# Substitutions in a minibinder against the flagellar chaperone FliS

A phenylalanine ring sat in the middle of the binding site, with methionine and leucine to one side and lysine, glutamine and arginine nearby. It belonged to the target, the flagellar secretion chaperone FliS from Bacillales. All structures and outcomes here were computed, not measured.

Target sequence: MIGGNSVNPSEIYQRNQVTTARPEELTLMLYNGGIKFLQQAKAAIDKKDIAKAHSHITRVQDIVTELMVTLNMDYEISKTILPLYEYMKRRLIEANMAKDSEILNEIEGMFQELRTTWAQAMKQAKSV

Starting 64-residue minibinder: MTEAEYERLKELAKNDGEAFWRVLREYGERVDAADADDNDENDEILETFAELLEIYLEQERASQ

Structure prediction before any mutation:
């Protein structure tokens, strides 16, 4: 579980001012979207559709950037998460330059682990 | 989506954030339900979701 402590997932990210969306729902959507964009990018690479691969990988780079800039660094778990996102972003840039599906496989696995941990934390943190 | 549709959704996000959020959530759910197959339907769902996300994030930044 991300955090390992009794941290409310809605407090880990700070994106709540403009919309009615809860930050934890947005985070889960970003993980889900990231995974799907990565899968499509790999398929595009396999088909030699470099423009589509570039577009999808760039979208994942933007997703990671959003996750990074919205982290609330007042929480100890965020200090563990931020270097992970920094690594992911660097590897995505490398994958985009080289169109390297193996790097995309690595990053997809990391997104899947984050999503699984996050979804479990949201389910357990329901306040009722 | 078309440029006109994109601008209409930007106006929706500005004028009725709750309605826009429901559209975004719906596409997020469709993306999550879609399998890993590379086909035209999944491509369209993913592209629409990406454009809706872009609109949402731009609105978030503009409100700061």
């Amino acid at each position: 579980m991300i955090g390992g402590n009794s941290v409310n997932p809605s407090e880990i990210y700070q994106r709540n001012q403009v919309t009615t969306a809860r930050p934890e729902e947005l985070t889960l959507m970003l993980y889900n979207g990231g995974i799907k964009f990565l899968q499509q990018a790999k398929a595009a690479i396999d088909k030699k559709d470099i423009a589509k691969a570039h577009s999808h990988i760039t979208r994942v780079q933007d997703i990671v950037t959003e996750l990074m800039v919205t982290l609330n660094m007042d929480y100890e778990i965020s200090k563990t998460i931020l270097p992970l996102y920094e690594y992911m972003k660097r590897r995505l840039i490398e994958a985009n330059m080289a169109k390297d599906s193996e790097i995309l496989n690595e990053i997809e696995g990391m997104f899947q682990e984050l999503r699984t941990t996050w979804a479990q934390a949201m389910k357990q943190a329901k306040s009722v | 989506m078309t440029e006109a549709e994109y601008e209409r959704l930007k106006e929706l996000a500005k004028n009725d954030g709750e309605a826009f959020w429901r559209v975004l959530r719906e596409y997020g759910e469709r993306v999550d339900a879609a399998d890993a197959d590379d086909n035209d339907e999944n491509d369209e769902i993913l592209e629409t979701f990406a454009e809706l996300l872009e609109i949402y994030l731009e609105q978030e930044r503009a409100s700061q």

The binder met FliS through helix 2, helix 3 and the loop between them. Each mutant was built from and compared with the reference, meaning the best design up to that point. Target residues are marked FliS below, and all others are the binder's.

## Leu46 to Arg

On a quick pass, Leu46 to Arg seemed to hurt predicted binding. Leu46, on helix 3, had rested against FliS Lys36, Phe37 and Gln40, whereas the mutant could not be placed reliably. A positive charge probably suited neither the partial burial nor the neighbouring lysine.

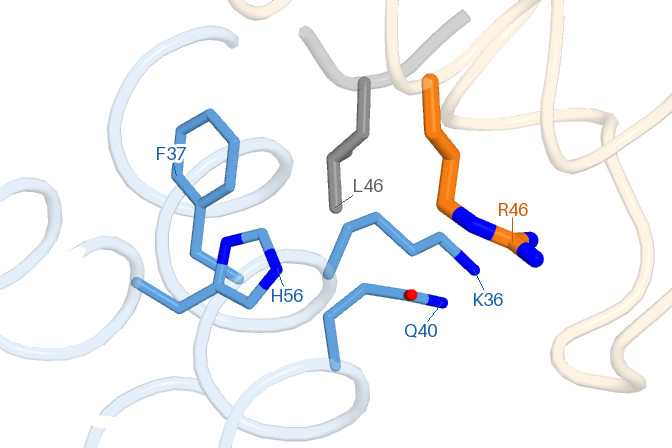
Leu46 to Arg beside FliS Lys36, Phe37, Gln40 and His56, with the old side chain gray, the new one orange and target residues blue. Throughout, dashed lines are the polar contacts of just the one model drawn; the discussion ignores those that don't recur across predictions.

## Ala36 to Val and Leu46 to Ile

What Ala36 to Val and Leu46 to Ile did to predicted binding was improve it. In the loop, Ala36 had only grazed FliS Gln39, while the larger valine lay against both FliS Gln39 and Gln40. Ile46 kept FliS Phe37 and Gln40 but let go of FliS Lys36. Elsewhere, Asp43 gained a hydrogen bond to FliS Gln40, and Glu47 a salt bridge to FliS Arg59.

The double mutant became the reference, though this comparison could not divide the credit.

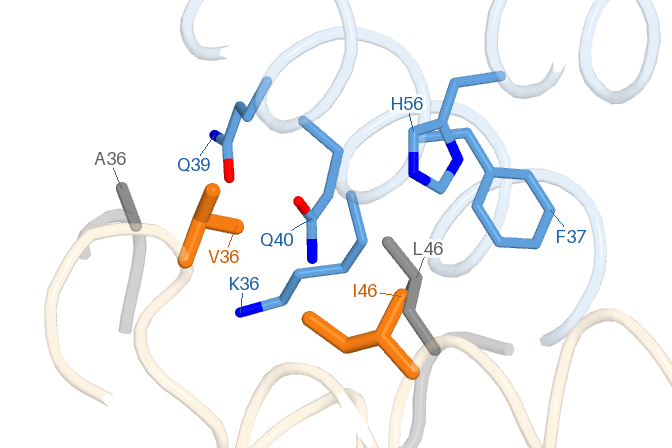
Leu46 to Ile and Ala36 to Val beside FliS Lys36, Phe37, Gln39, Gln40 and His56.

## Asp38 to Ser

The Asp38 to Ser mutant was predicted to bind far less tightly than the reference. This loop aspartate had no lasting contact with FliS in the reference, yet its replacement left no trustworthy model of the complex. The contacts did not explain this, although aspartate may have helped shape the loop.

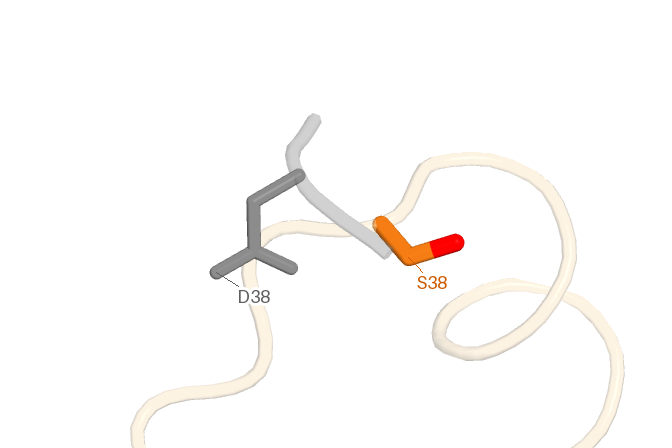
Asp38 to Ser laid onto the earlier design's pose, with no target residue near enough to draw.

## Ile46 to Leu

Engineered into the reference, Ile46 to Leu loosened modelled binding. Leucine regained FliS Lys36, but the binder shifted, losing Val36's packing and Asp43's hydrogen bond at FliS Gln40. New polar contacts, including a salt bridge from Glu54 to FliS Arg59, did not compensate.

This reversal isolated position 46. Since the two side chains are isomers, shape was the likely difference: isoleucine branches closer to the backbone.

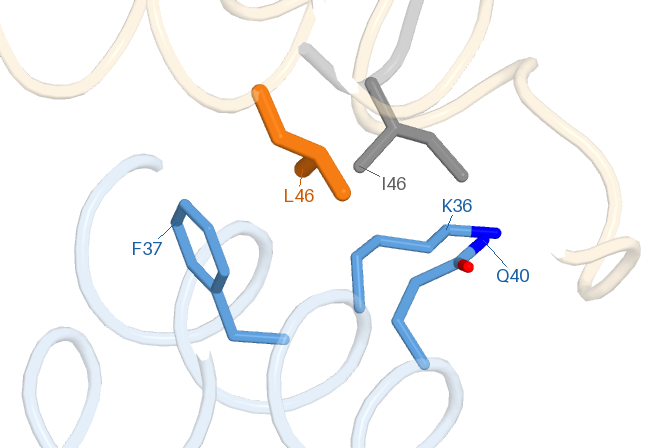
Ile46 to Leu beside FliS Lys36, Phe37 and Gln40.

## Phe49 to Trp and Leu57 to Phe

With Phe49 to Trp and Leu57 to Phe, computed binding came out weaker than for the reference. Both enlarged helix 3 residues kept their partners, with Trp49 adding FliS Gly33 and Phe57 adding FliS Leu30. However, the binder moved and Val36 left FliS Gln40, suggesting that the extra bulk disturbed the fit elsewhere.

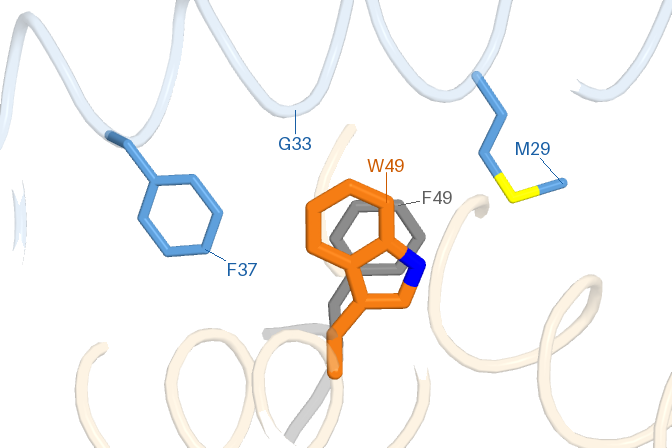
Phe49 to Trp beside FliS Met29, Gly33 and Phe37.

## Ile46 to Thr and Ala50 to Asp

Under Ile46 to Thr and Ala50 to Asp, predicted binding was far worse. Both helix 3 positions lost FliS Phe37. Asp50 formed a salt bridge with FliS Arg59, but Glu47 lost its own, and the displaced binder drew Val36 and Asp43 off FliS Gln40. Polar groups probably made a poor cover for the aromatic ring, though neither substitution was tested alone.

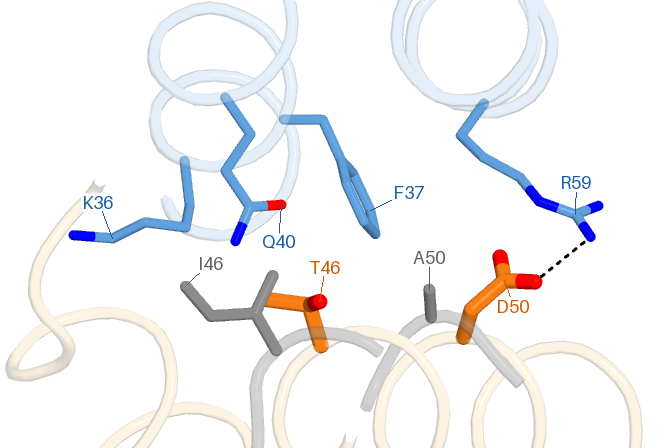
Ile46 to Thr and Ala50 to Asp beside FliS Lys36, Phe37, Gln40 and Arg59.

## Leu57 to Phe

On its own, Leu57 to Phe appeared to hurt predicted binding badly. Leucine had leaned on FliS Glu66, and the mutant yielded no dependable arrangement to inspect. The rigid ring may have been hard to accommodate, although it had found a place when paired with Trp49.

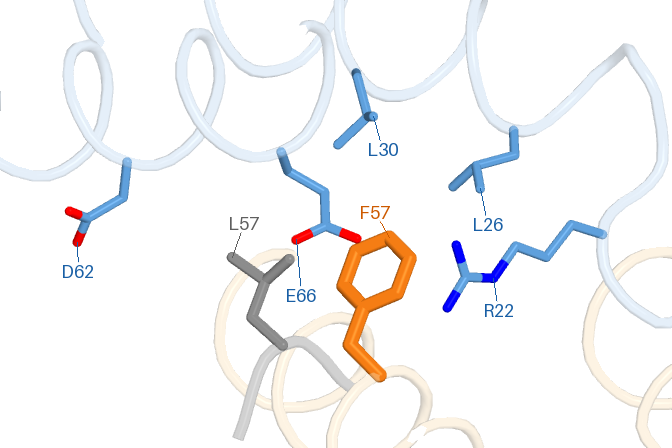
Leu57 to Phe beside FliS Arg22, Leu26, Leu30, Asp62 and Glu66.

## Glu26 to Asp and Phe49 to Trp

The effect of Glu26 to Asp with Phe49 to Trp was to reduce modelled binding. Position 26, on helix 2, made no persistent contact in either form. Trp49 added FliS Gly33, but the binder resettled, separating Ala50 from FliS Phe37 and Val36 from FliS Gln40. Ring size was a plausible cause, as was aspartate's weaker tendency to form helices.

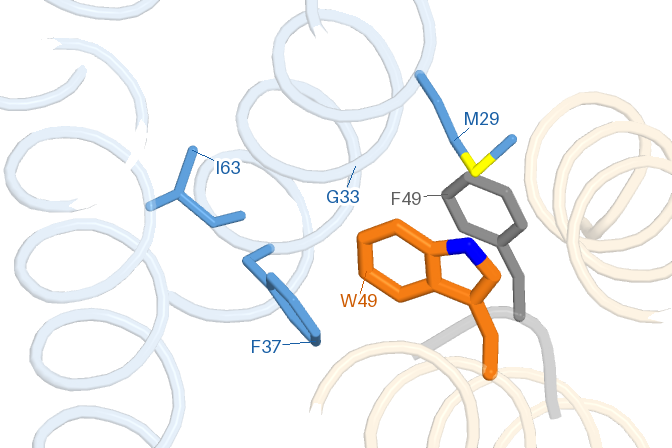
Phe49 to Trp beside FliS Met29, Gly33, Phe37 and Ile63.

## Val36 to Ile and Ala50 to Leu

The mutant carrying Val36 to Ile and Ala50 to Leu was predicted to bind about as tightly as the reference. Ile36 traded packing on FliS Gln39 and Gln40 for a backbone hydrogen bond to FliS Lys36, while Val31 and Ala34 lost theirs. Leu50 kept FliS Phe37, left FliS Arg59 and reached FliS Gly33 and Lys36. Gains and losses apparently balanced in the shifted complex, and neither substitution was kept.

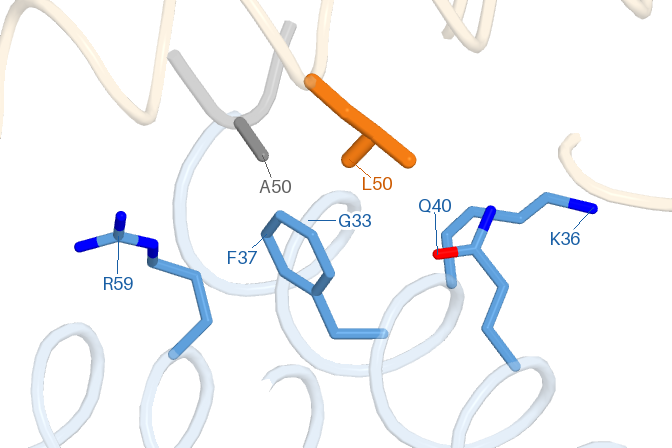
Ala50 to Leu beside FliS Gly33, Lys36, Phe37, Gln40 and Arg59.

## Phe20 to Thr and Gln59 to Val

Built into the reference, Phe20 to Thr and Gln59 to Val greatly loosened computed binding. Phe20, on helix 2, had brushed FliS Thr19, and Gln59, on helix 3, had rested on FliS Val18. Both contacts vanished as the binder moved, although Arg61 gained a salt bridge to FliS Glu66. Such peripheral losses hardly explained the drop, so the binder's own fold may have suffered.

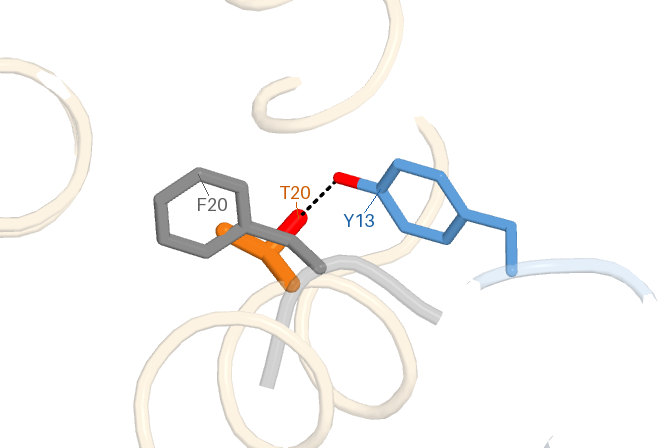
Phe20 to Thr near FliS Tyr13, with the old binder laid onto the new pose.

## Phe49 to Trp

With Phe49 to Trp alone, predicted binding came out far weaker than for the reference. Phenylalanine had spanned FliS Met29 and Phe37. Tryptophan touched FliS Met29 and Gly33 instead, and Val36 slipped off FliS Gln40 as the binder shifted. Lacking a side chain, glycine leaves a shallow hollow on a helix, and this one probably could not seat the larger ring without displacing the binder.

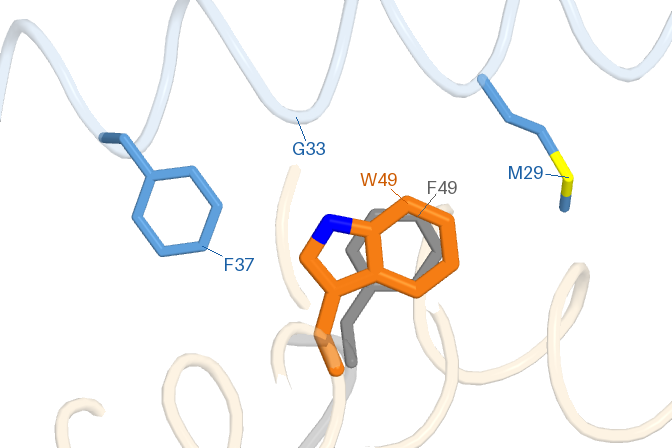
Phe49 to Trp beside FliS Met29, Gly33 and Phe37.

## Trp21 to Leu

Under Trp21 to Leu, modelled binding was worse. On helix 2, tryptophan had covered FliS Ala21, Glu25, Leu26 and Met29, and leucine held none of them steadily. The binder moved and picked up contacts with FliS Lys47 and Glu66, but these apparently could not replace the broad ring.

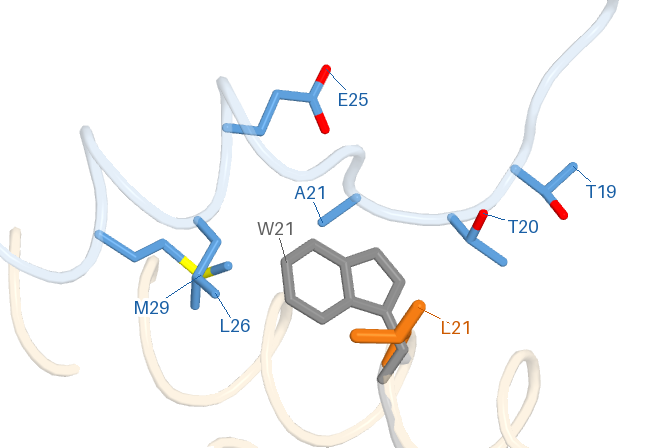
Trp21 to Leu beside FliS Thr19, Thr20, Ala21, Glu25, Leu26 and Met29.

## Asp43 to Thr

At a glance, Asp43 to Thr seemed to help predicted binding. On helix 3, Asp43 had hydrogen-bonded to FliS Gln40, whereas threonine had no regular partner, so the contacts did not account for the gain. Removing a charge from a very acidic stretch may have eased repulsion within the binder. Thr43 joined Val36 and Ile46 in the reference.

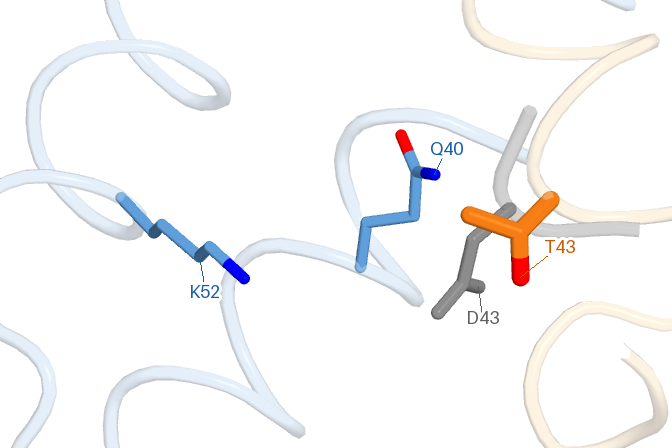
Asp43 to Thr beside FliS Gln40 and Lys52.

## Asp38 to Ser, revisited

The Asp38 to Ser mutant was expected to bind much less tightly than the updated reference. Once more, the aspartate had no stable target partner, and the serine version could not be positioned with confidence. The repeat strengthened the case for an indirect role in the loop.

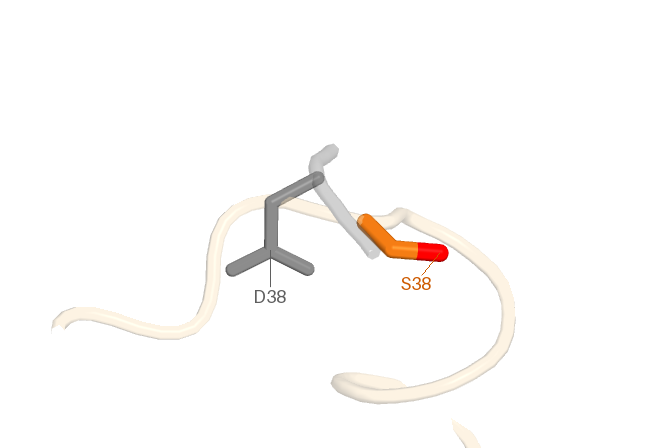
Asp38 to Ser overlaid on the earlier design's pose, with no target residue within drawing range.

## Asp32 to Glu

Introduced into the reference, Asp32 to Glu tightened predicted binding. From helix 2, aspartate had only skimmed FliS Asn32, Lys36 and Arg115. Glutamate settled against FliS Asn32 and made a backbone hydrogen bond to FliS Lys36, while Val31 lost its equivalent bond. The extra methylene probably supplied reach without changing charge. Glu32 was carried forward.

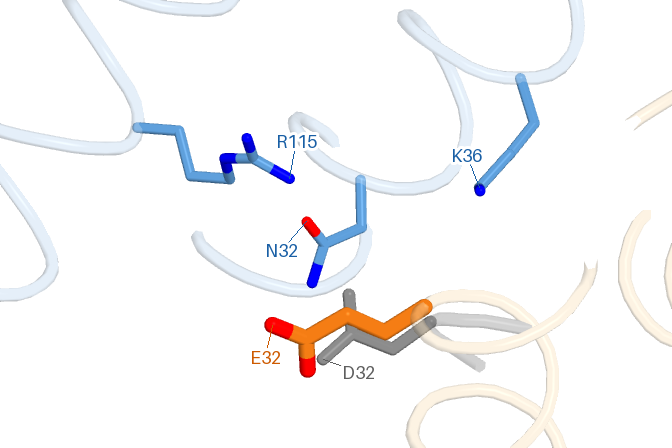
Asp32 to Glu beside FliS Asn32, Lys36 and Arg115.

## Phe49 to Trp, revisited

With Phe49 to Trp, computed binding came out much weaker than for the new reference. Here Phe49 lay on FliS Met29 and Gly33, and tryptophan added FliS Phe37 and Ile63. The accompanying shift pulled Leu53 off FliS Phe37, and Val36 off FliS Lys36 and Gln40. Wider contact at one position again seemed to cost packing at others.

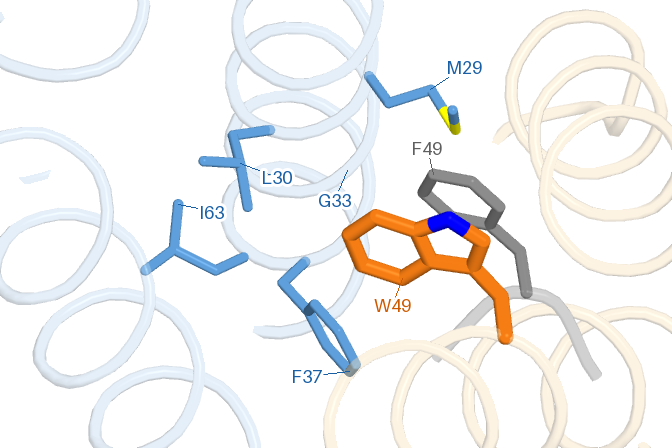
Phe49 to Trp beside FliS Met29, Leu30, Gly33, Phe37 and Ile63.

## Ile46 to Leu, revisited

Under Ile46 to Leu, predicted binding was far worse. Both isomers touched FliS Lys36, Phe37 and Gln40, so the visible changes lay elsewhere. Val36 stopped packing against FliS Lys36 and Gln40, and Glu47 lost its salt bridge to FliS Arg59. New backbone hydrogen bonds and a salt bridge from Asp38 to FliS Lys47 did not make up for this, suggesting that isoleucine helped position its neighbours.

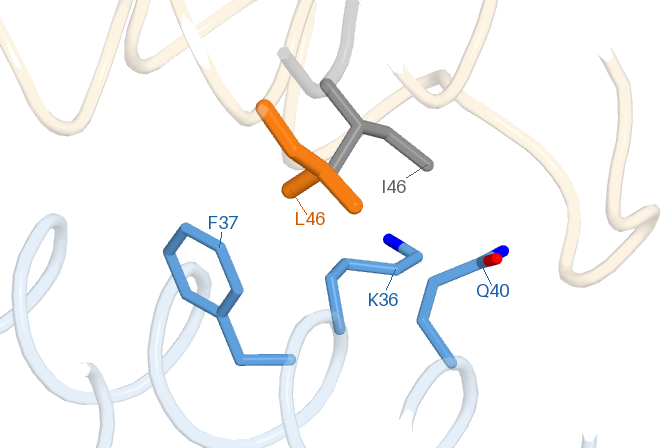
Ile46 to Leu beside FliS Lys36, Phe37 and Gln40.

## Gly17 to Pro and Phe49 to Trp

Together, Gly17 to Pro and Phe49 to Trp seemed to hurt modelled binding severely. On helix 2, proline lost glycine's faint contact with FliS Thr19. Trp49 again reached FliS Phe37 and Ile63 in a shifted complex, while Val36 and Leu53 lost packing. Tryptophan alone had already caused a large drop, leaving proline's effect unknown.

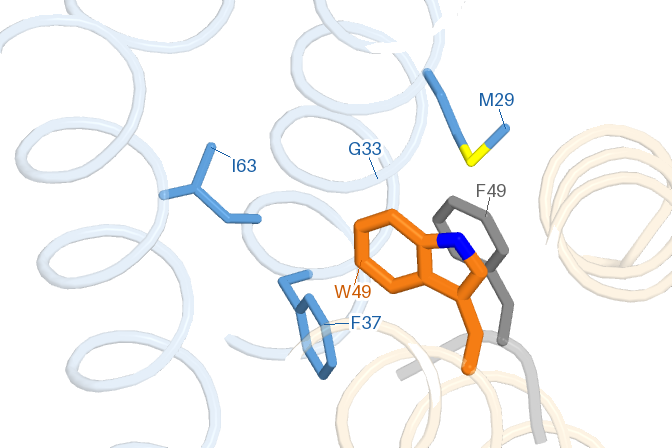
Phe49 to Trp beside FliS Met29, Gly33, Phe37 and Ile63.

## Glu18 to Asp and Asp37 to Glu

What Glu18 to Asp and Asp37 to Glu did to predicted binding was reduce it. Position 18, on helix 2, went from no settled contact to packing and hydrogen bonding with FliS Thr20. In the loop, Glu37 lost Asp37's salt bridge to FliS Lys47, which Asp38 took over. Glu32 lost its bond to FliS Lys36, and Val36 its packing on FliS Lys36 and Gln40. Losses around the loop plausibly outweighed the gains, but the substitutions were not separated.

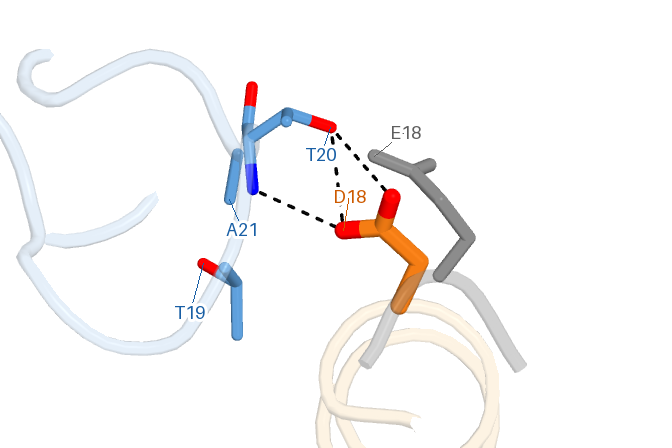
Glu18 to Asp beside FliS Thr19, Thr20 and Ala21.

## Asp32 to Glu, Ala36 to Val, Asp43 to Thr and Leu46 to Ile

The best design carried these four substitutions. Its interface was modelled with confidence, and its predicted binding was far better than the starting design's.

Final sequence: MTEAEYERLKELAKNDGEAFWRVLREYGERVEAADVDDNDENTEIIETFAELLEIYLEQERASQ

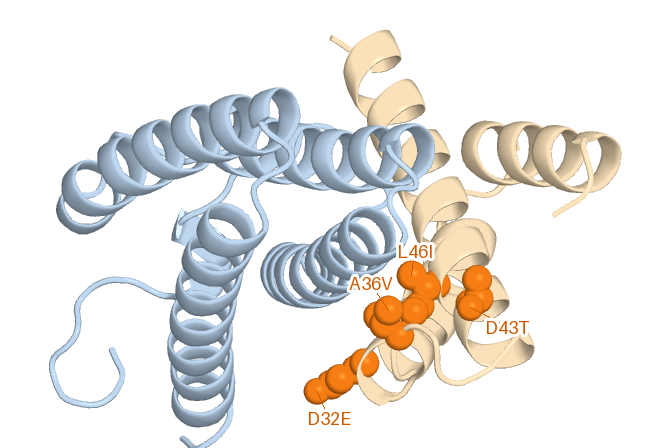
The whole final complex, with FliS pale blue, the binder pale orange and side chains differing from the start as orange spheres.

## What the predictions favored against FliS

The predictions favored closely fitted hydrophobic side chains over the patch from FliS Leu26 to Phe37. Position 46 preferred isoleucine to leucine, position 49 phenylalanine to tryptophan, position 57 leucine to phenylalanine, and position 21 tryptophan to leucine. Leu24, Ala50, Leu53 and Tyr56 completed the packing, though none was varied alone.

Around this core, they favored glutamate at 32, reaching FliS Asn32 and Lys36, and neutral threonine at 43. Val36 lay against FliS Lys36, Gln39 and Gln40, and many weaker mutants lost part of that contact. Arg25, Asp37 and Glu47 supplied opposite charges for FliS Glu25, Lys47 and Arg59, respectively.

They disfavored arginine at 46, a polar pair at 46 and 50, larger aromatic side chains at 49 or 57, and serine in place of Asp38. Extra contacts or salt bridges were no guarantee of better predicted binding, particularly when the loop lost its packing on FliS.